Q: What is the target?

A: Sporulation protein YqfC from Halobacillus, or possibly one domain of it. The binder is a nanobody.

Q: Here are the starting sequences.

Target: MSKWQNQLRNWVSQYFDLPADVMLDLPRITTIGSLHAYVENCTGLLHFSDQEVRIQYRRGELSIKGKDLRIKMMLKEELLLEGELQSIDFKELKEGGVE

Nanobody: QVQLVESGGGLVQAGDSLRLSCAASGRTFSDYNYGWFRQALGKEREFVAVIFSSGGSTYYTDSVKGRFTISRDNAKNTVYLQMNSLKPEDTAVYYCARSSGGRGIFPPYDDDYDYWGQGTQVTVSS

Structure prediction before any mutation:
Amino acid sequence: MSKWQNQLRNWVSQYFDLPADVMLDLPRITTIGSLHAYVENCTGLLHFSDQEVRIQYRRGELSIKGKDLRIKMMLKEELLLEGELQSIDFKELKEGGVE
Amino acid sequence: QVQLVESGGGLVQAGDSLRLSCAASGRTFSDYNYGWFRQALGKEREFVAVIFSSGGSTYYTDSVKGRFTISRDNAKNTVYLQMNSLKPEDTAVYYCARSSGGRGIFPPYDDDYDYWGQGTQVTVSS
């Protein structure tokens, strides 16, 4: 984790009264319209197709649905998804399982 | 204890097709993700393809998209890699790998896979 990411995390935690560990457990998704989704703080893929990408986080699962979905970049804990994005759904999971 | 045994490798000419098989021992074959990696002489092992336990969805490295197809047969506890339009640069030892289906993975990263086969050689002559 970079120094600027640590600094930003500390400021957000202090301002919003959140513990630092909660910030690390939350997914961060940055979109540019419906064309790109940059996903951070993920632990991996559970499913991939050109219509749905399911991404695991520590506390849950993220489902991104759309058309012509493709992964442009995949690093540990980071994904850049492109395509025609239609929905982003969050589902909290208990102990890593699916409800 | 799980064992993964690859087969189906060999010497072929450019443009040929070849199908690799990976026989998995042990219980609950359908609960796991299975991947194929390859290692050319003098290079690092690289990701080829994965088939997820959920719905049988798949993900491929760019260089094999449209040419290779990963599949699985749960009745035979076997994973396949159908390789079409083979090129000399596909020459490598191909490895089968397994990871838990209940855990998300980053497919290109080999430390996300728990078990590995011994490999099968594929050689594509020009």

Where do they meet?

A: Mostly along the target's strands, around Leu45 to Phe48 and Met74, and at a loop bearing Lys76. The nanobody uses its CDR2 and CDR3 loops, numbered sequentially rather than by an antibody scheme. All structures and binding effects here are computed and would need checking by experiment.

Q: What happens to the nanobody with arginine in place of Ser54, leucine in place of Ile105 and lysine in place of Pro107?

A: The modelled interaction gets much weaker, with no reliable placement on the target. Ser54 in CDR2 hydrogen-bonds to the target's Arg54, which may repel another arginine. In CDR3, lysine puts a charge where proline meets the target's nonpolar Leu45 and Met74. The parent sequence, meaning the best so far, stays.

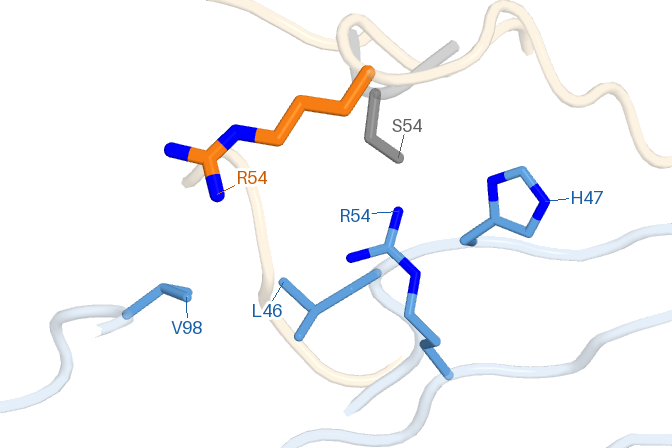
Arginine (orange) in place of Ser54 (gray), overlaid on the parent's pose, with target Leu46, His47 and Arg54 (blue). Only one of the repeated predictions is pictured each time, with dashes for its possible hydrogen bonds; some don't hold up in repeat predictions, and the text doesn't count them.

Q: How about valine in place of Gly104 and glutamate in place of Asp111?

A: This is expected to hurt badly. Gly104's backbone hydrogen-bonds to target Gln56, perhaps in a shape that valine resists. Glutamate keeps the charge that pairs with target Lys76 but adds length. The new contacts are too uncertain to separate these effects.

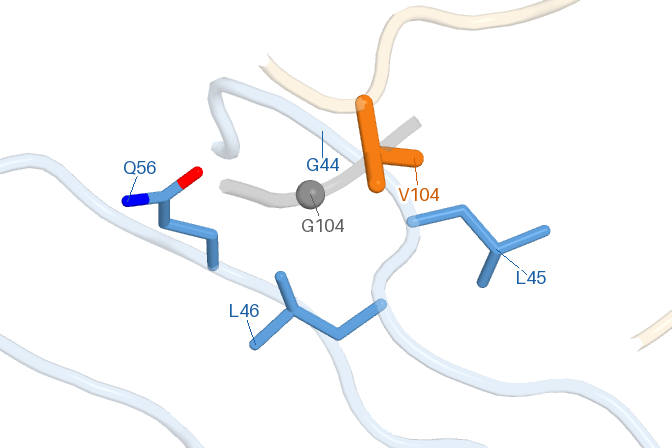
Valine in place of Gly104, with target Leu45, Leu46 and Gln56.

Q: And leucine in place of Ile105, isoleucine in place of Pro107 and phenylalanine in place of Tyr109?

A: Together they are predicted to diminish binding sharply, leaving no dependable pose. Ile105 pairs backbone to backbone with target Leu45, and losing the rigid proline nearby could loosen that arrangement, though no change is tested alone.

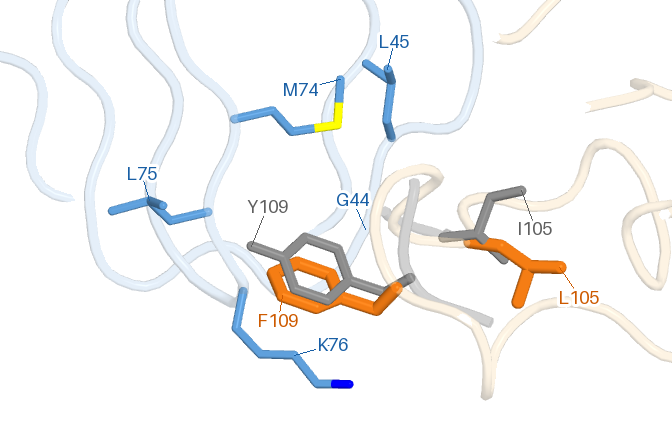
Leucine and phenylalanine in place of Ile105 and Tyr109, with target Leu45 and Met74 to Lys76.

Q: What about aspartate in place of Ser54, proline in place of Gly102 and glycine in place of Arg103?

A: The modelled interaction gets stronger, and this becomes the parent sequence. Asp54 gives up serine's hydrogen bond to the target's Leu46 backbone but still bonds to His47, and it forms a salt bridge with target Arg54. That charge pairing is a plausible cause. Positions 102 and 103 have little target contact before or after, but might contribute through loop shape.

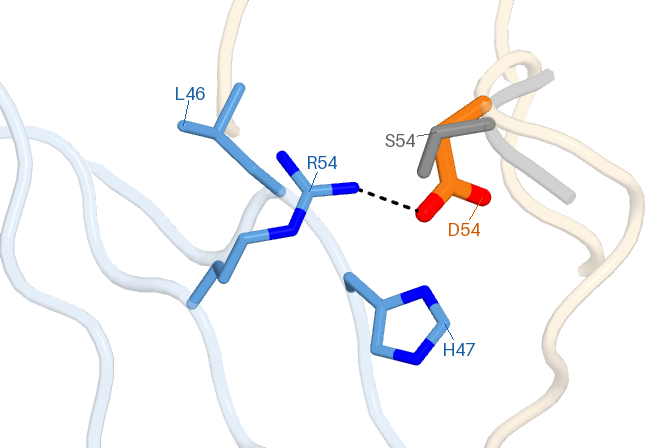
Aspartate in place of Ser54, with target Leu46, His47 and Arg54.

Q: What follows from glutamate in place of Ser57, valine in place of Tyr109 and histidine in place of Asp112?

A: Predicted binding falls steeply, and the docking becomes uncertain. Glutamate may crowd target His47 and Phe48, which Ser57 hydrogen-bonds to. Valine lacks the ring that lies against target Leu75 and Lys76, and histidine removes a charge partner for that lysine.

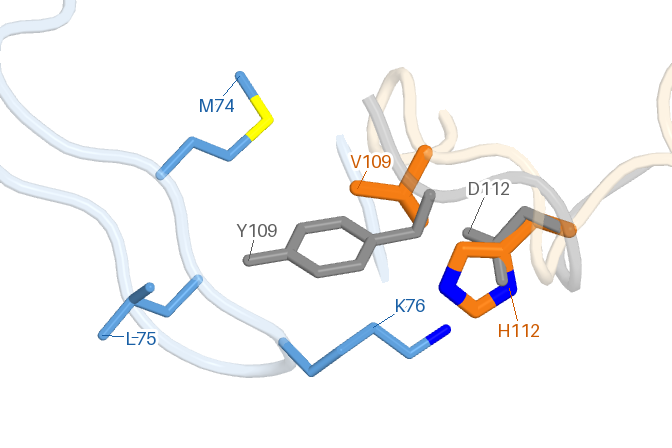
Valine and histidine in place of Tyr109 and Asp112, overlaid on the parent's pose, with target Met74 to Lys76.

Q: Suppose we put leucine in place of Tyr59 and tyrosine in place of Phe106?

A: The pair is expected to hurt greatly, with no trustworthy complex emerging. Leucine may cover target Phe48, Ile71 and Met74 less well than a ring does. Phe106 nestles between the target's Cys42 to Gly44 stretch and Met74, Lys76 and Glu77, where a hydroxyl might lack a partner.

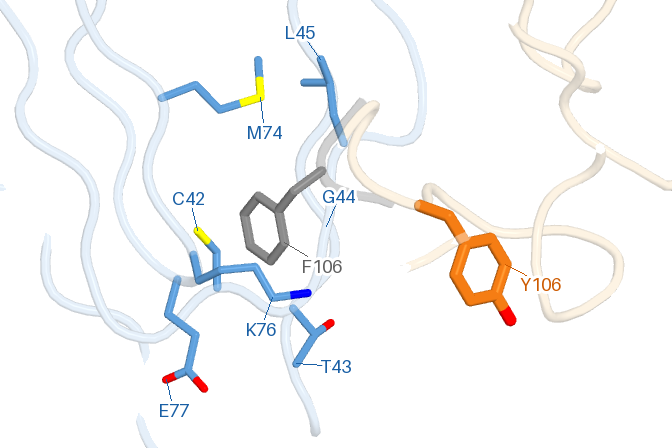
Tyrosine in place of Phe106, overlaid on the parent's pose, with target Cys42 to Leu45 and Met74.

Q: Or alanine in place of Ser100 and arginine in place of Phe106?

A: The modelled interaction gets far weaker and loses its defined pose. Ser100 has no lasting target contact, so suspicion falls more on trading a well-packed ring for a flexible, charged chain near target Lys76.

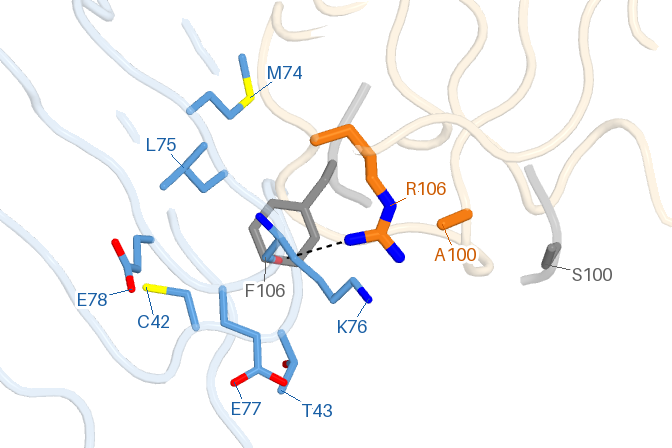
Alanine and arginine in place of Ser100 and Phe106, with target Cys42, Thr43 and Met74 to Glu78.

Q: How does the design fare with tyrosine in place of Asp54, glutamate in place of Tyr109 and asparagine in place of Asp111?

A: It is predicted to bind far less well. Its contacts are unresolved, but the changes remove the charges paired with target Arg54 and Lys76, along with the ring against Leu75.

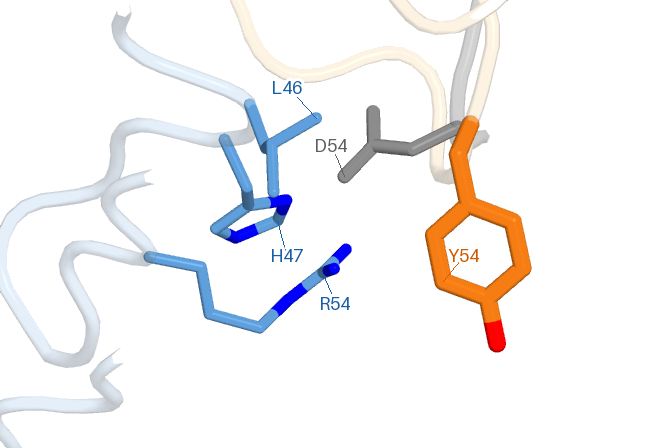
Tyrosine in place of Asp54, overlaid on the parent's pose, with target Leu46, His47 and Arg54.

Q: Take leucine in place of Ile105, isoleucine in place of Pro107 and aspartate in place of Tyr109.

A: That is expected to hurt severely. Aspartate could in principle attract target Lys76, but no credible pose supports this. Losing both proline's stiffness and tyrosine's broad face probably unsettles CDR3.

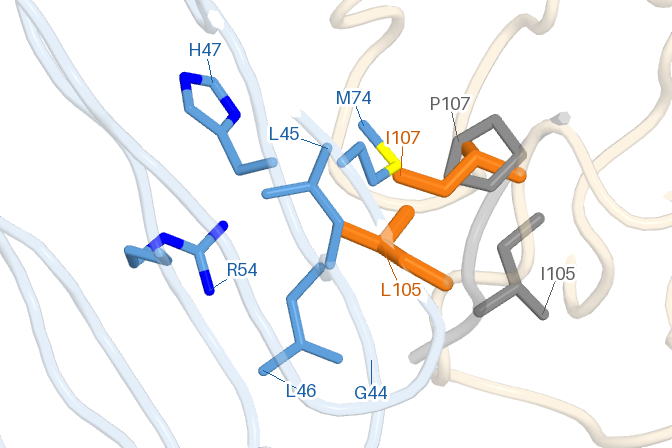
Leucine and isoleucine in place of Ile105 and Pro107, overlaid on the parent's pose, with target Leu45 and Met74.

Q: What of threonine in place of Ser57, with tryptophan in place of both Phe106 and Tyr109?

A: The modelled interaction weakens greatly, and the placement is unreliable. Threonine adds a branch beside target His47, while two enlarged rings must fit around Met74 and Lys76. Crowding at either site is possible.

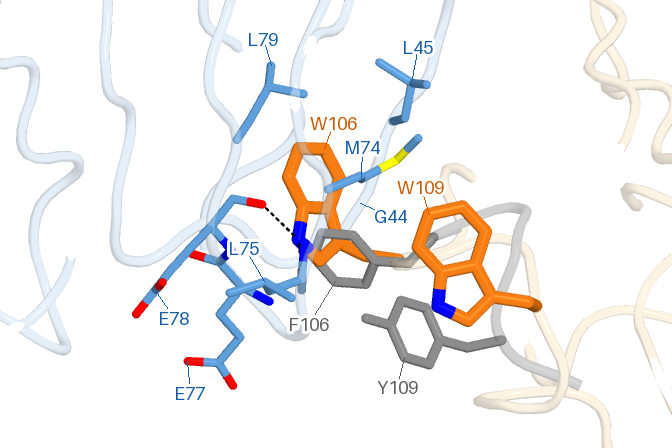
Tryptophan in place of Phe106 and Tyr109, with target Gly44, Leu45, Met74 and Leu75.

Q: And alanine in place of Ser57, phenylalanine in place of Tyr59 and leucine in place of Gly103?

A: These are predicted to diminish binding steeply. Two hydroxyls vanish near target Phe48, and leucine may restrict CDR3 where glycine only grazes target Leu46 and Gln56. Without a settled pose, the cause stays open.

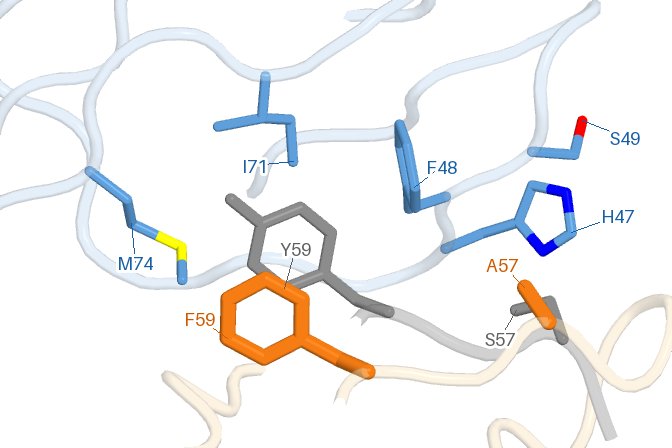
Alanine and phenylalanine in place of Ser57 and Tyr59, with target His47, Phe48, Ile71 and Met74.

Q: How about histidine in place of Ser57, again with tryptophan in place of Phe106 and Tyr109?

A: This too is expected to hurt badly, with no clear binding arrangement. Histidine is bulky for a spot so close to target His47, but the tryptophan pair could equally be responsible.

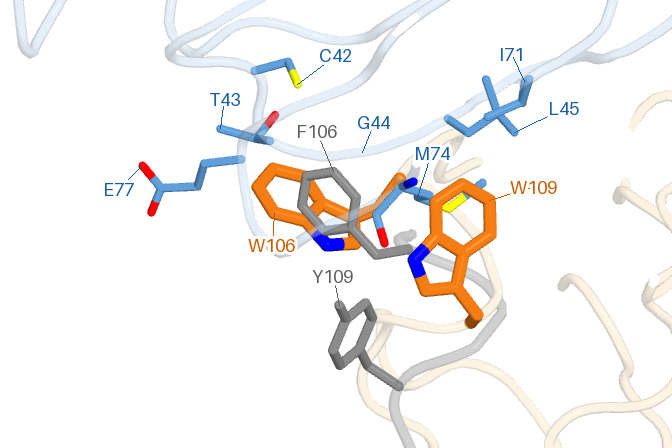
Tryptophan in place of Phe106 and Tyr109, overlaid on the parent's pose, with target Cys42 to Leu45 and Met74.

Q: What do glutamine in place of Asp54 and asparagine in place of Phe106 do?

A: They make the modelled interaction much weaker and its geometry doubtful. Neutral glutamine cannot form the salt bridge to target Arg54, and small, polar asparagine probably underfills the ring's space beside target Gly44 and Met74.

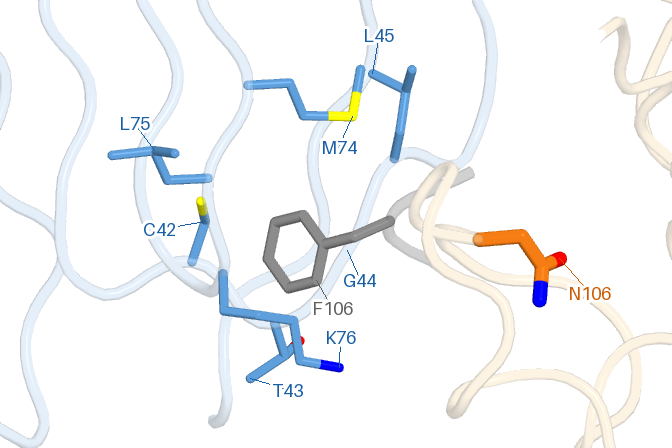
Asparagine in place of Phe106, overlaid on the parent's pose, with target Cys42 to Leu45 and Met74.

Q: And leucine in place of Phe52 with threonine in place of Asp54?

A: Expected binding drops sharply, without a convincing pose. Phe52 rests on target Leu45, Leu46 and His47, so CDR2 likely loses surface coverage as well as its charge pairing.

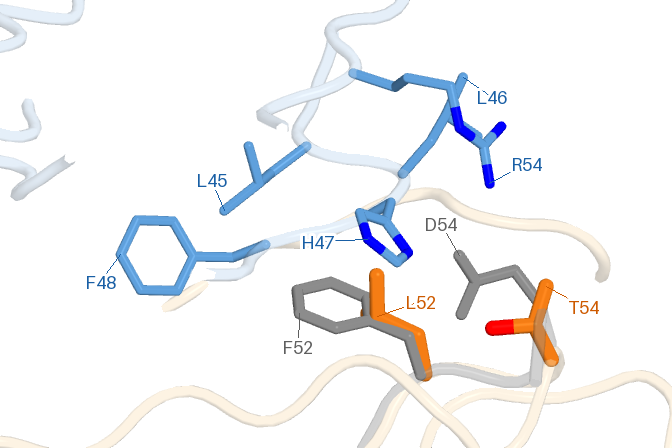
Leucine and threonine in place of Phe52 and Asp54, overlaid on the parent's pose, with target Leu45 to Phe48 and Arg54.

Q: What about leucine in place of Phe106 and asparagine in place of Asp111?

A: The combination is predicted to diminish binding greatly, leaving the contacts undefined. Leucine is nonpolar but lacks a flat face, and asparagine keeps aspartate's shape without its charge. Either could loosen the grip around target Lys76.

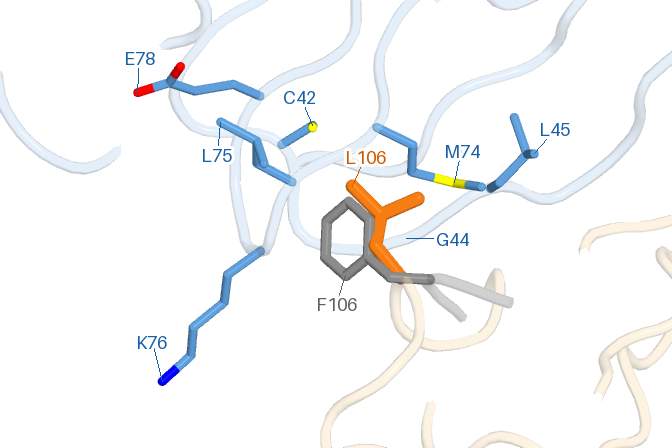
Leucine in place of Phe106, with target Cys42, Gly44, Met74 and Lys76.

Q: Suppose we put glycine in place of Ser57 and phenylalanine in place of Tyr109?

A: This is expected to help, and both changes enter the parent sequence. Gly57 bonds to target His47 through its backbone. Serine's bond to target Phe48 goes, but the binder's Thr58 now pairs with that residue's backbone and Phe52 reaches it too, suggesting that glycine lets CDR2 settle closer. Phe109 rests against target Met74, Leu75 and Lys76, without the parent's hydrogen bond to the Met74 backbone. Neither change can be credited alone.

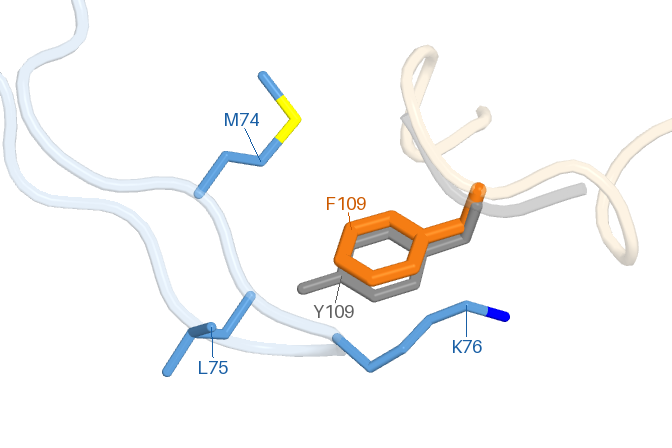
Phenylalanine in place of Tyr109, with target Met74, Leu75 and Lys76.

Q: Then asparagine in place of Gly57 and valine in place of Pro107?

A: The modelled interaction gets far weaker, with no secure placement. A side chain at 57 may undo the close approach to target Phe48, while valine gives up proline's constraint over target Leu45 and Met74.

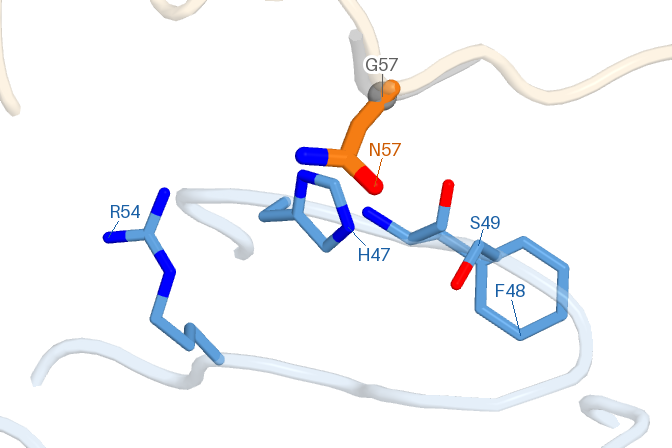
Asparagine in place of Gly57, overlaid on the parent's pose, with target His47, Phe48 and Arg54.

Q: What happens with aspartate in place of Gly56, valine in place of Ile105 and tryptophan in place of Phe106?

A: They are predicted to boost binding, and all are carried forward. Asp56 leans on target His47, which glycine only brushes, and Val105 keeps the backbone pairing with target Leu45. Trp106 retains phenylalanine's contacts, extends to target Leu45 and Leu79, and hydrogen-bonds to the Thr43 backbone. Its larger ring and NH donor plausibly help, so the earlier losses with tryptophan here may reflect the accompanying changes.

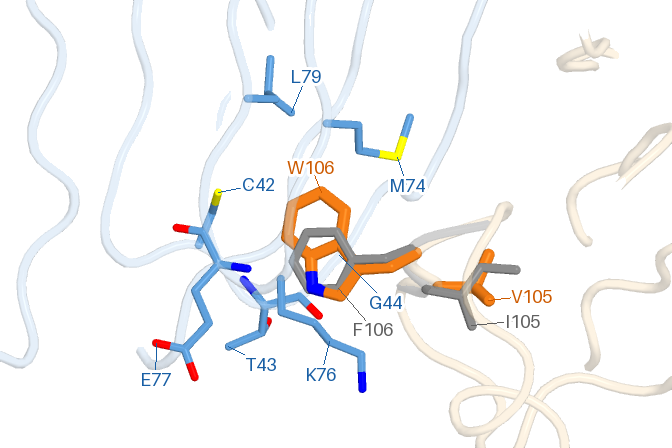
Valine and tryptophan in place of Ile105 and Phe106, with target Cys42 to Gly44, Met74 and Leu79.

Q: And histidine in place of Phe52, asparagine in place of Gly104 and tyrosine in place of Phe109?

A: That is expected to hurt heavily, and the pose becomes uncertain. Histidine is more polar against target Leu45 to Phe48, and asparagine may distort the backbone near target Gln56. Tyrosine at 109 is tolerated in earlier parents, making it the lesser suspect.

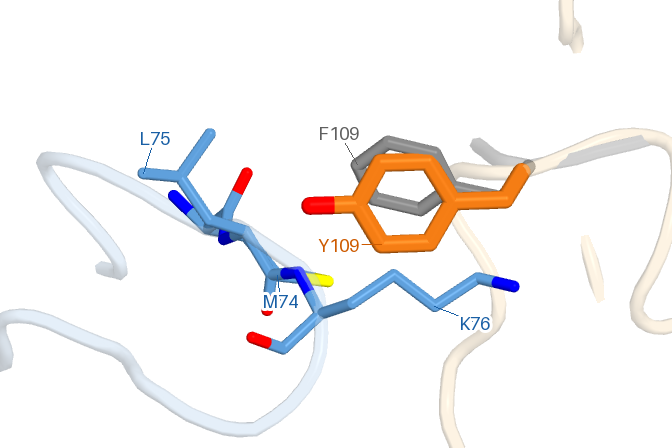
Tyrosine in place of Phe109, overlaid on the parent's pose, with target Met74 to Lys76.

Q: Which design comes out best overall?

A: The one with Asp54, Asp56, Gly57, Pro102, Gly103, Val105, Trp106 and Phe109. It has a confidently modelled interface and is predicted to bind far better than the starting nanobody.

Its sequence: QVQLVESGGGLVQAGDSLRLSCAASGRTFSDYNYGWFRQALGKEREFVAVIFSDGDGTYYTDSVKGRFTISRDNAKNTVYLQMNSLKPEDTAVYYCARSSGPGGVWPPFDDDYDYWGQGTQVTVSS

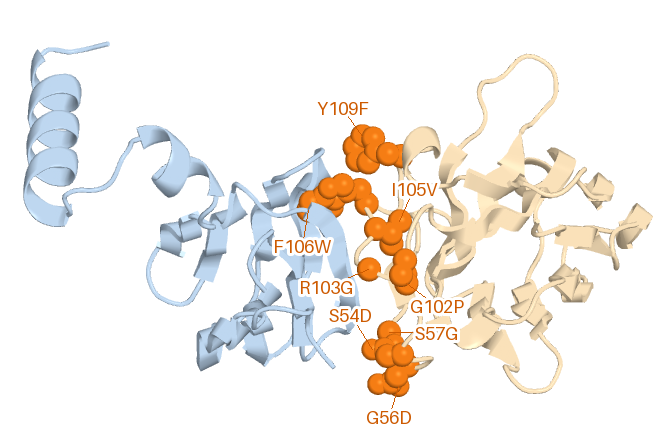
The final complex, with the target pale blue, the binder pale orange and changed side chains as orange spheres.

Q: What does this target want from a binder?

A: The predictions favor aromatic cover for its nonpolar surface: binder Phe52 and Tyr59 around target Phe48, Trp106 between target Thr43 and Leu79, and Phe109 against target Leu75, with Pro107 and Pro108 on target Met74. They favor aspartates facing its positive charges, at binder position 54 for target Arg54 and at 111 and 112 for target Lys76. They also favor backbone pairing from binder Thr58 and Val105 to target Phe48 and Leu45, with glycine at 57 and 104.

Since every design combines changes, the cautions are inferences. The predictions argue against removing those rings or negative charges, replacing Pro107, or adding bulk at 57 or 104.